Antibody Fv variants against a DUF4279 domain-containing protein

The starting design was an antibody Fv set against a surface of a DUF4279 domain-containing protein that consisted largely of loops. Residues are numbered sequentially along each chain, not by an antibody convention.

Target sequence: MSMTSYIGLNVELPVREYEEESREKTLYIGQSFSDQGSLEEIQETKFPEKYVYEVTFDWWGLELSQYQDEEMYEENKQALHLLCDQMDAYLRPGEYFYLYTCWIGDESNLIEGEISLPLKDWYREGMELREQTLIRFVKNES

Starting design: VH: QVQLVQSGAEVKKPGASVKVSCKAFGYTSKRYFIHWVRQAPGQGLEWVGWIFPWFNMANYAQKFQGRVTMTRDTSISTAYMELSRLRSDDTAVYYCARDDGRYILVDIWGQGTMVTVSS VL: DIQMTQSPSSVSASVGDRVTIACRASESVSSYLNWYQQRPGKAPQLLIYAASTLQSGVPSRFSGSGSGTDFTLTINSLQPEDFATYYCQQPAGKSSTFGGGTKLEIK

A model of the two together, with the target as the first chain:
């Protein structure tokens, strides 16, 4: 049982092959190591984009929820800032990436919500970015 | 290495409650789940639910909603399953099992706790 | 909750036989399916995870296949220690479900 995240974009990322140890206590962006079918399911049902990757921090998806303890919430917030900073280096103004978080095994479930956020300054104190929400992070044109 | 040790056998009367414990040894990550699975004599495995001890979140099988509560004490690395309003068909061995959260590997099982419900 | 249906419920076989056990999910579970062996009086032991990946230490005569809703456990060249009960499990998502089990008995 676990939670994971997926990103979808039209820019290919320079990711290395999966190494199990590299996902602990760091932001991991790579290919799904457990089930290639899950990536295909997400690409077919959630993202229209060419490239789909799995993203985790310490083996966990990047959800912000009020049910998390303060430590988990702050770790996930920092991981989301790191993700957005990394995407900023690859995206041009006006480009975007999608983020989708779910429990492993729920990839075929219906999307419960959709939101768009700016790539920079996306965070608002106490905000929630829940599982089964399709989130688009947009790099501002100016 | 990683090991789960459960509390001892229990004999209960109908209408009572039982609370089974599952203590984890050798596990250092907070990112794990404890599943509870029961098996009545001569019957198959039945999933009862799981708990995520880190932030005390649990999900239960529909059959057990309203009668089961899963809790934990993180200071002693122990998970609990409490089943209330017991009846004779709750007689079973109750297992806890660890899921380390990576590829959903429920690979470490406790020794089981026999709960007998009889009048 | 997803329903997991195993068939057959029991099978009689001889040492050296090939045995196939089926598991069907009421909705797609992708490749998230585990197989367990259980001997009487013992906790279940994981044989296969992710539909087809053998757990460390499991003999190569065991194999798993399938994805989506239909899955198979195959035992090639049955050995005396293989007479046990076998369970499939959907372990992913917010809930989990076991199949009803298949008892493998000596003929």

Heavy-chain F33, W50 and F52 together covered target M1, W60 and W103, while heavy-chain W54, F55 and M57 in CDR-H2 lay along the target stretch from Y67 to M72. Heavy-chain K30 and R31 paired with acidic target residues, and CDR-H3 hydrogen-bonded to the target's N-terminus. Light-chain G93 made a backbone hydrogen bond with target I104, and light-chain K94 formed a salt bridge with target E131. All structures were predicted and all outcomes computed from their interfaces, not measured.

(1) Heavy-chain G101→H/Y103→R, both in CDR-H3, scored above the starting design and became the running best. Histidine kept the glycine's backbone hydrogen bond to target S2 and added a ring that rested against target S2 and W60. The tyrosine had lain against target F33, whereas the arginine found no lasting partner. The added packing was the more plausible source of the gain, although this comparison alone could not separate the substitutions.

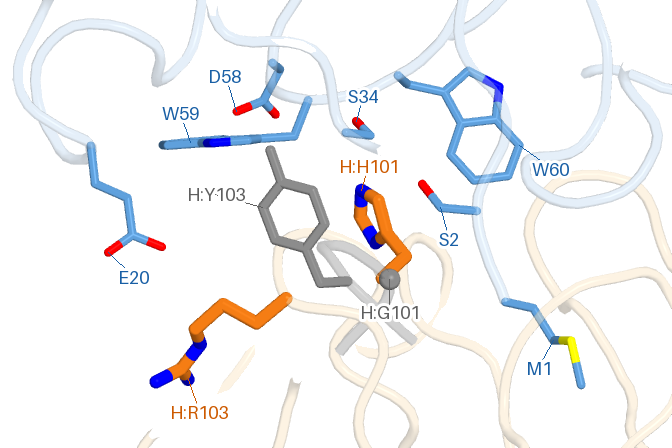
Heavy-chain G101→H/Y103→R near target S2, E20, W59 and W60, with old side chains in gray, new ones in orange and target residues in blue. Throughout, dashed lines are the polar contacts of just the one model drawn; the description keeps to bonds found in a majority of the models.

(2) Heavy-chain R103→Y, a return to the original residue, was predicted to be advantageous and was carried forward. Neither side chain held a steady target contact here, so direct contacts did not explain the result. Elsewhere, heavy-chain H101 gained a hydrogen bond to the backbone of target W59, and heavy-chain W54 and F55 met target E71 and W60, respectively. The running best now differed from the start only by heavy-chain G101→H, which isolated that substitution as favorable.

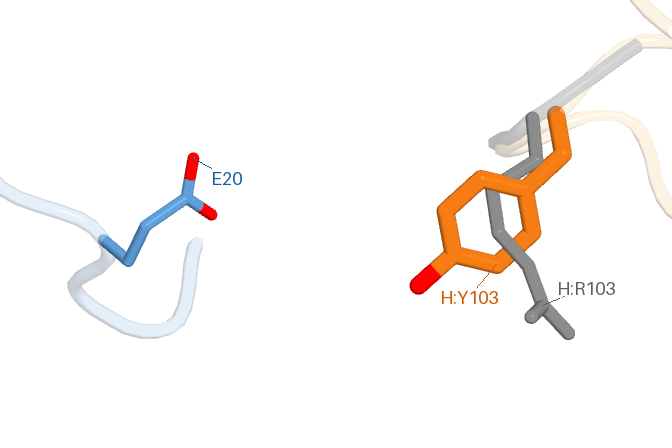
Heavy-chain R103→Y, shown with target E20.

(3) Heavy-chain W54→N with light-chain A92→L/K94→Q scored about level with the running best, which was retained. The tryptophan had covered target D69, E71 and M72 and shared a backbone hydrogen bond with D69, but asparagine only grazed this region. Leucine turned the alanine's glancing contact into packing against target I104 and G105. Glutamine stayed on target W103 but lacked the lysine's charge for pairing with target E131. Gains and losses may have cancelled, or each may have mattered little.

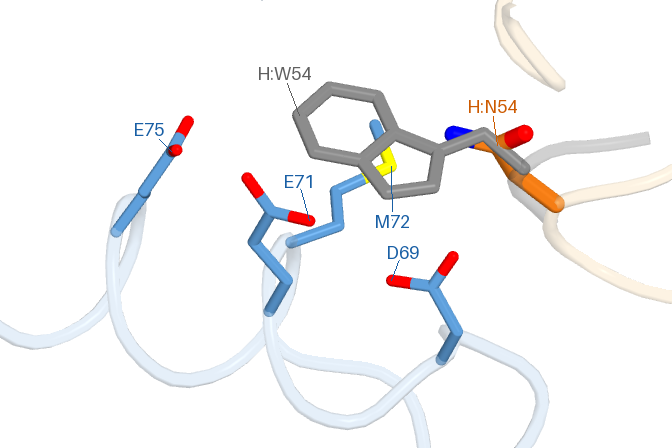
Heavy-chain W54→N beside target D69, E71, M72 and E75.

(4) With heavy-chain F33→L in CDR-H1, predicted binding was weaker than for the running best. Phenylalanine had spanned target M1, W60 and W103, and leucine reached only M1. Heavy-chain H101 also lost its hydrogen bond to target W59. Hydrophobicity alone therefore seemed insufficient, probably because a broad, flat ring was needed to reach both tryptophans.

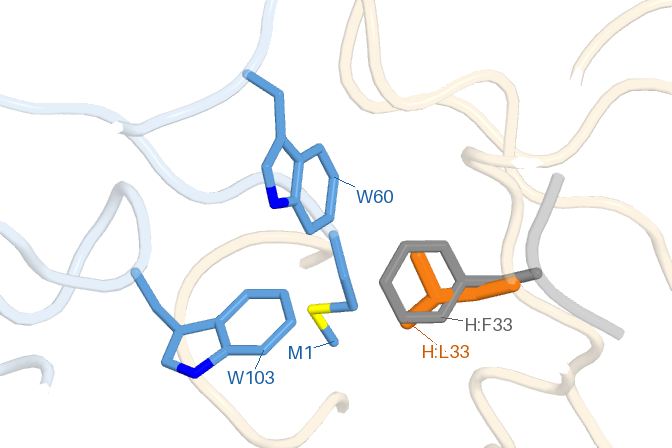
Heavy-chain F33→L among target M1, W60 and W103.

(5) Heavy-chain W54→S/H101→P with light-chain P91→L far outperformed the running best in silico and replaced it. Serine preserved the backbone hydrogen bond with target D69 and the contact with target M72, which heavy-chain F52 now also reached. Proline gave up the histidine's contacts with target W59 but still hydrogen-bonded to target S2 and lay against S2 and W60. In CDR-L3, leucine settled against target M1, which the original proline had only brushed. Better burial of that methionine, a stiffer CDR-H3 and less crowding in CDR-H2 were all possible contributors, but none was tested alone.

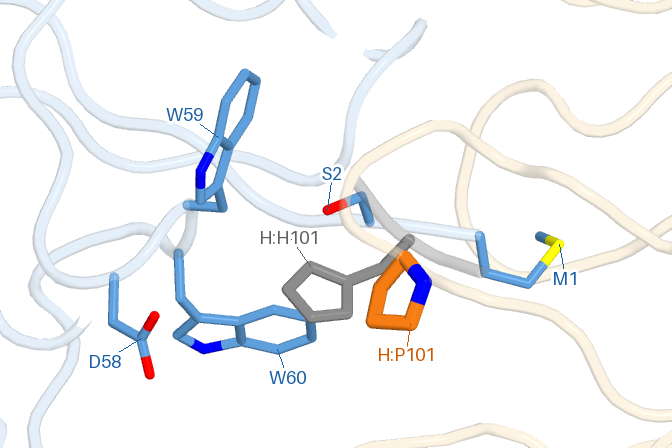
Heavy-chain H101→P near target M1, S2, W59 and W60.

(6) Heavy-chain R102→Y with light-chain L91→F/G93→V scored far below the running best, now design 5. Tyrosine retained the arginine's contact with target W59, reached target R23 and hydrogen-bonded to the backbone of target E20. Phenylalanine, like leucine, lay against target M1. The clearest loss was the backbone hydrogen bond between light-chain G93 and target I104. A branched valine may have disfavored the loop shape that glycine allowed, although the other substitutions could have shared the cost.

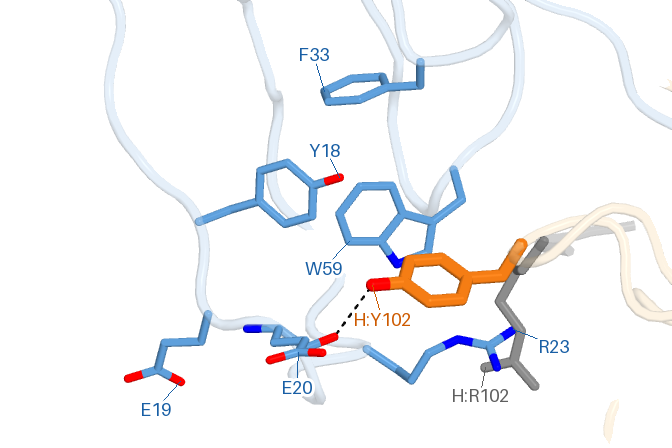
Heavy-chain R102→Y with target E20, R23, F33 and W59.

(7) Heavy-chain S54→R/F55→V in CDR-H2 was predicted to be highly damaging relative to the running best. Arginine exchanged the serine's backbone hydrogen bond for salt bridges with target D69 and E75, while heavy-chain R31 lost its own bridge to E75. Valine kept the phenylalanine's contacts with target Y67 and Q68 but fell short of W60, M72 and W103. The new charge pairs, one of which merely replaced an existing pair, apparently could not offset the lost aromatic packing and backbone bonding.

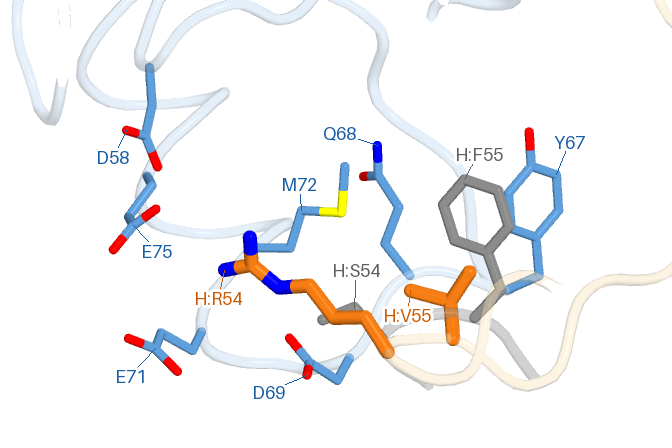
Heavy-chain S54→R/F55→V along target Y67, Q68, D69, M72 and E75.

(8) For heavy-chain F52→Y/P101→N with light-chain L91→D, predicted binding was much weaker than for the running best. The ring at heavy-chain position 52 switched its contact from target M72 to W60. Asparagine kept the proline's contacts and added hydrogen bonds to target S2 and the W59 backbone, while aspartate stayed on target M1 and bonded to its backbone. However, heavy-chain N56 parted from target Y67, and heavy-chain F55 from target W103. The disturbance to CDR-H2, or the cost of stripping water from polar groups, may have outweighed the added hydrogen bonds.

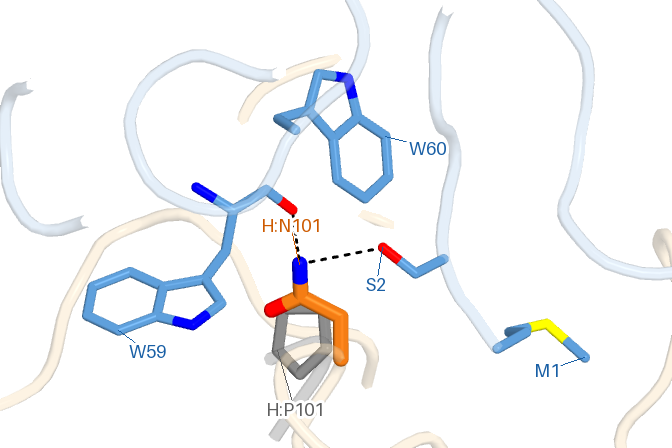
Heavy-chain P101→N beside target M1, S2, W59 and W60.

(9) Heavy-chain F33→I underperformed the running best in silico by a wide margin. Like leucine in design 4, isoleucine kept the contact with target M1 and lost those with W60 and W103. Heavy-chain K30, F52 and F55 also lost contacts with target D69, M72 and Y67, respectively. Both single substitutions thus pointed to a need for the aromatic ring, though their different backgrounds prevented a direct ranking of leucine against isoleucine.

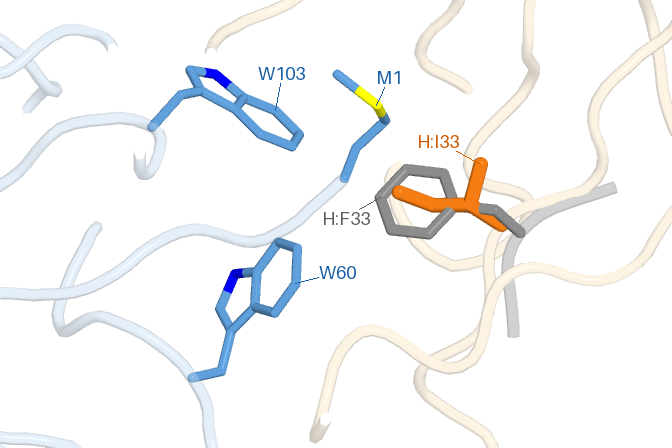
Heavy-chain F33→I among target M1, W60 and W103.

(10) Heavy-chain R31→H with light-chain L91→T/G93→Y scored far below the running best. The Fv could not be placed reliably on the target, so the new contacts were unknown. Previously, the arginine had paired with target E75 and touched M72, the leucine had covered target M1, and the glycine had bonded to the backbone of target I104. Disruption at any of these sites could have contributed.

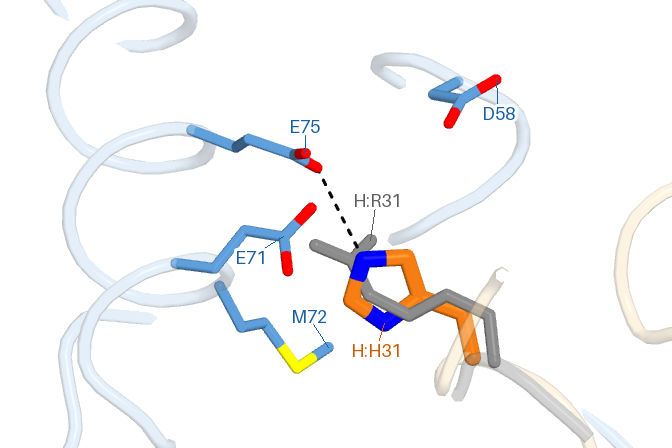
Heavy-chain R31→H, shown with target D58, E71, M72 and E75.

(11) Heavy-chain F55→Y/P101→L/R102→E gave much weaker predicted binding than the running best. Tyrosine formed hydrogen bonds with target W60, E63 and Q68 but lost the phenylalanine's contact with target W103. Leucine remained on target W60 without the proline's packing and backbone hydrogen bond at target S2. Glutamate touched target W59 as arginine had, but brought a negative charge toward an acidic target. As in design 8, new hydrogen bonds did not appear to compensate for the accompanying changes.

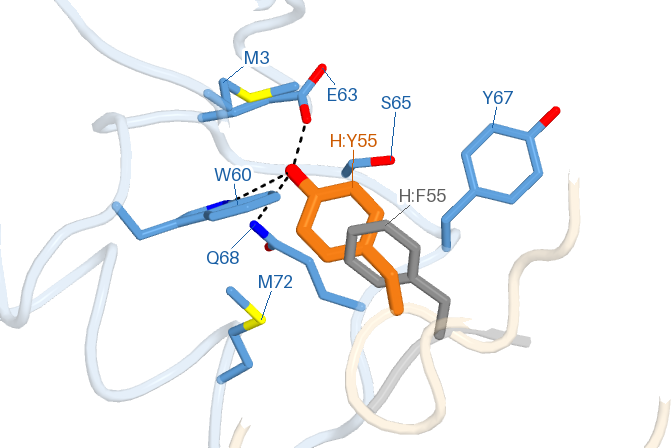
Heavy-chain F55→Y near target W60, E63, Y67, Q68 and M72.

(12) Heavy-chain S54→I/N56→Y with light-chain K94→Y underperformed the running best in silico. Both CDR-H2 positions kept their backbone hydrogen bonds, and the larger side chains extended the packing, isoleucine onto target D69 and tyrosine onto target Q68 and D69. Meanwhile, heavy-chain R31 and F52 lost contact with target M72. The light-chain tyrosine stayed on target W103 without the lysine's salt bridge to E131. These losses may have counted for more than the wider coverage of a polar loop.

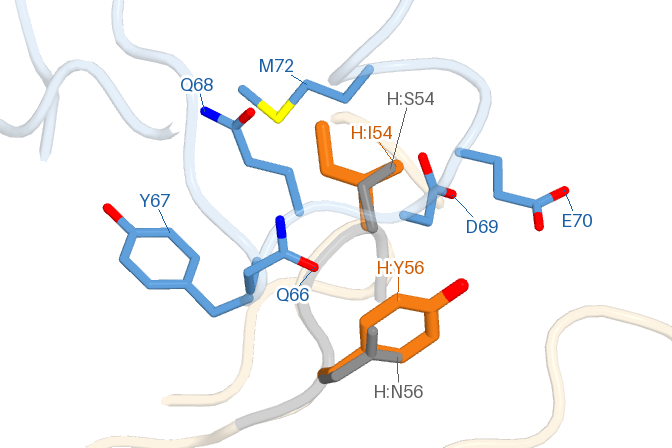
Heavy-chain S54→I/N56→Y along target Y67, Q68, D69 and M72.

(13) Heavy-chain N56→R/P101→L with light-chain K94→Q was predicted to be strongly damaging compared with the running best. Arginine preserved the asparagine's contacts with target Y67 and added hydrogen bonds to the backbone of target Q66 and Q68. Leucine still touched target S2 and W60 but again lacked the backbone hydrogen bond to S2, and glutamine gave up the salt bridge to target E131. Because that glutamine had been part of the tolerated design 3, suspicion fell more on the leucine, without excluding the others.

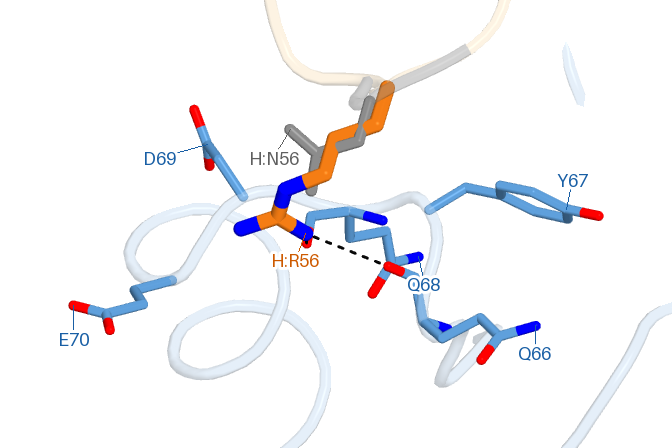
Heavy-chain N56→R beside target Q66, Y67, Q68 and D69.

(14) Heavy-chain R102→S in CDR-H3 was predicted to be tolerated, scoring about the same as the running best without replacing it. Serine lay against target W59 as arginine had, suggesting that neither length nor positive charge was required there.

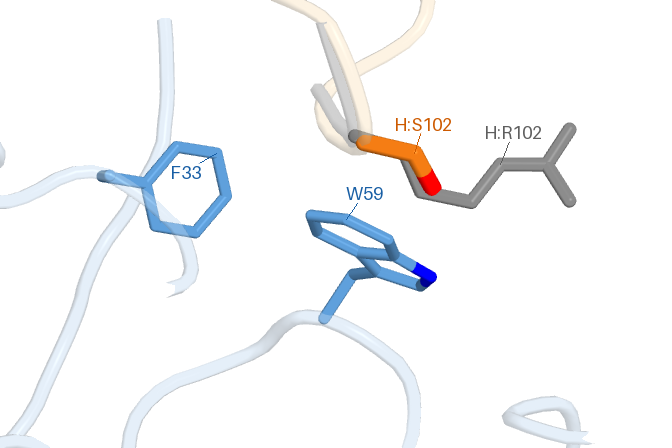
Heavy-chain R102→S near target F33 and W59.

Design 5 was the best overall. It scored far above the starting design, had a confidently predicted interface, and differed from the start by heavy-chain W54→S/G101→P and light-chain P91→L.

Final design: VH: QVQLVQSGAEVKKPGASVKVSCKAFGYTSKRYFIHWVRQAPGQGLEWVGWIFPSFNMANYAQKFQGRVTMTRDTSISTAYMELSRLRSDDTAVYYCARDDPRYILVDIWGQGTMVTVSS VL: DIQMTQSPSSVSASVGDRVTIACRASESVSSYLNWYQQRPGKAPQLLIYAASTLQSGVPSRFSGSGSGTDFTLTINSLQPEDFATYYCQQLAGKSSTFGGGTKLEIK

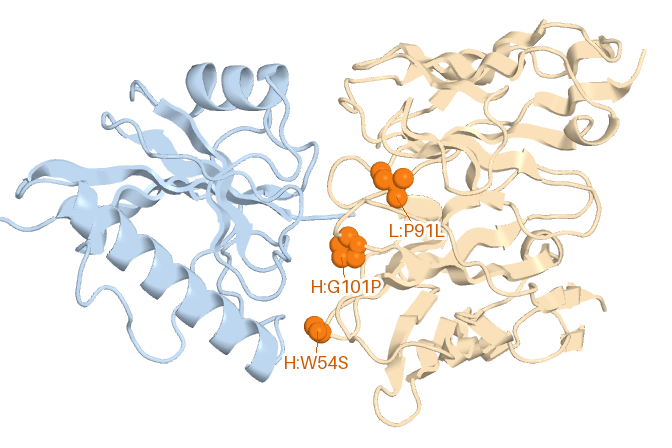
The whole final complex, with the target in pale blue, the Fv in pale orange and the side chains that differ from the start as orange spheres.

The predictions favored a binder that covered target M1, W60, M72 and W103 with well-fitted nonpolar side chains. The firmest preference was for phenylalanine at heavy-chain position 33. Combined substitutions also supported phenylalanine at heavy-chain 55, leucine at light-chain 91, a small serine at heavy-chain 54 and proline at heavy-chain 101, which packed against target W60 while keeping the backbone hydrogen bond to S2. Around this core, the favored design had backbone hydrogen bonds from CDR-H2 to target Y67 and D69 and from light-chain G93 to target I104, with basic heavy-chain K30 and R31 and light-chain K94 facing target acids. Heavy-chain 103 favored tyrosine over arginine, whereas heavy-chain 102 accepted arginine or serine. The predictions disfavored leucine or isoleucine at heavy-chain 33 and, less certainly, leucine at heavy-chain 101, bulk at light-chain 93, and polar contacts gained at the expense of core packing or backbone hydrogen bonds.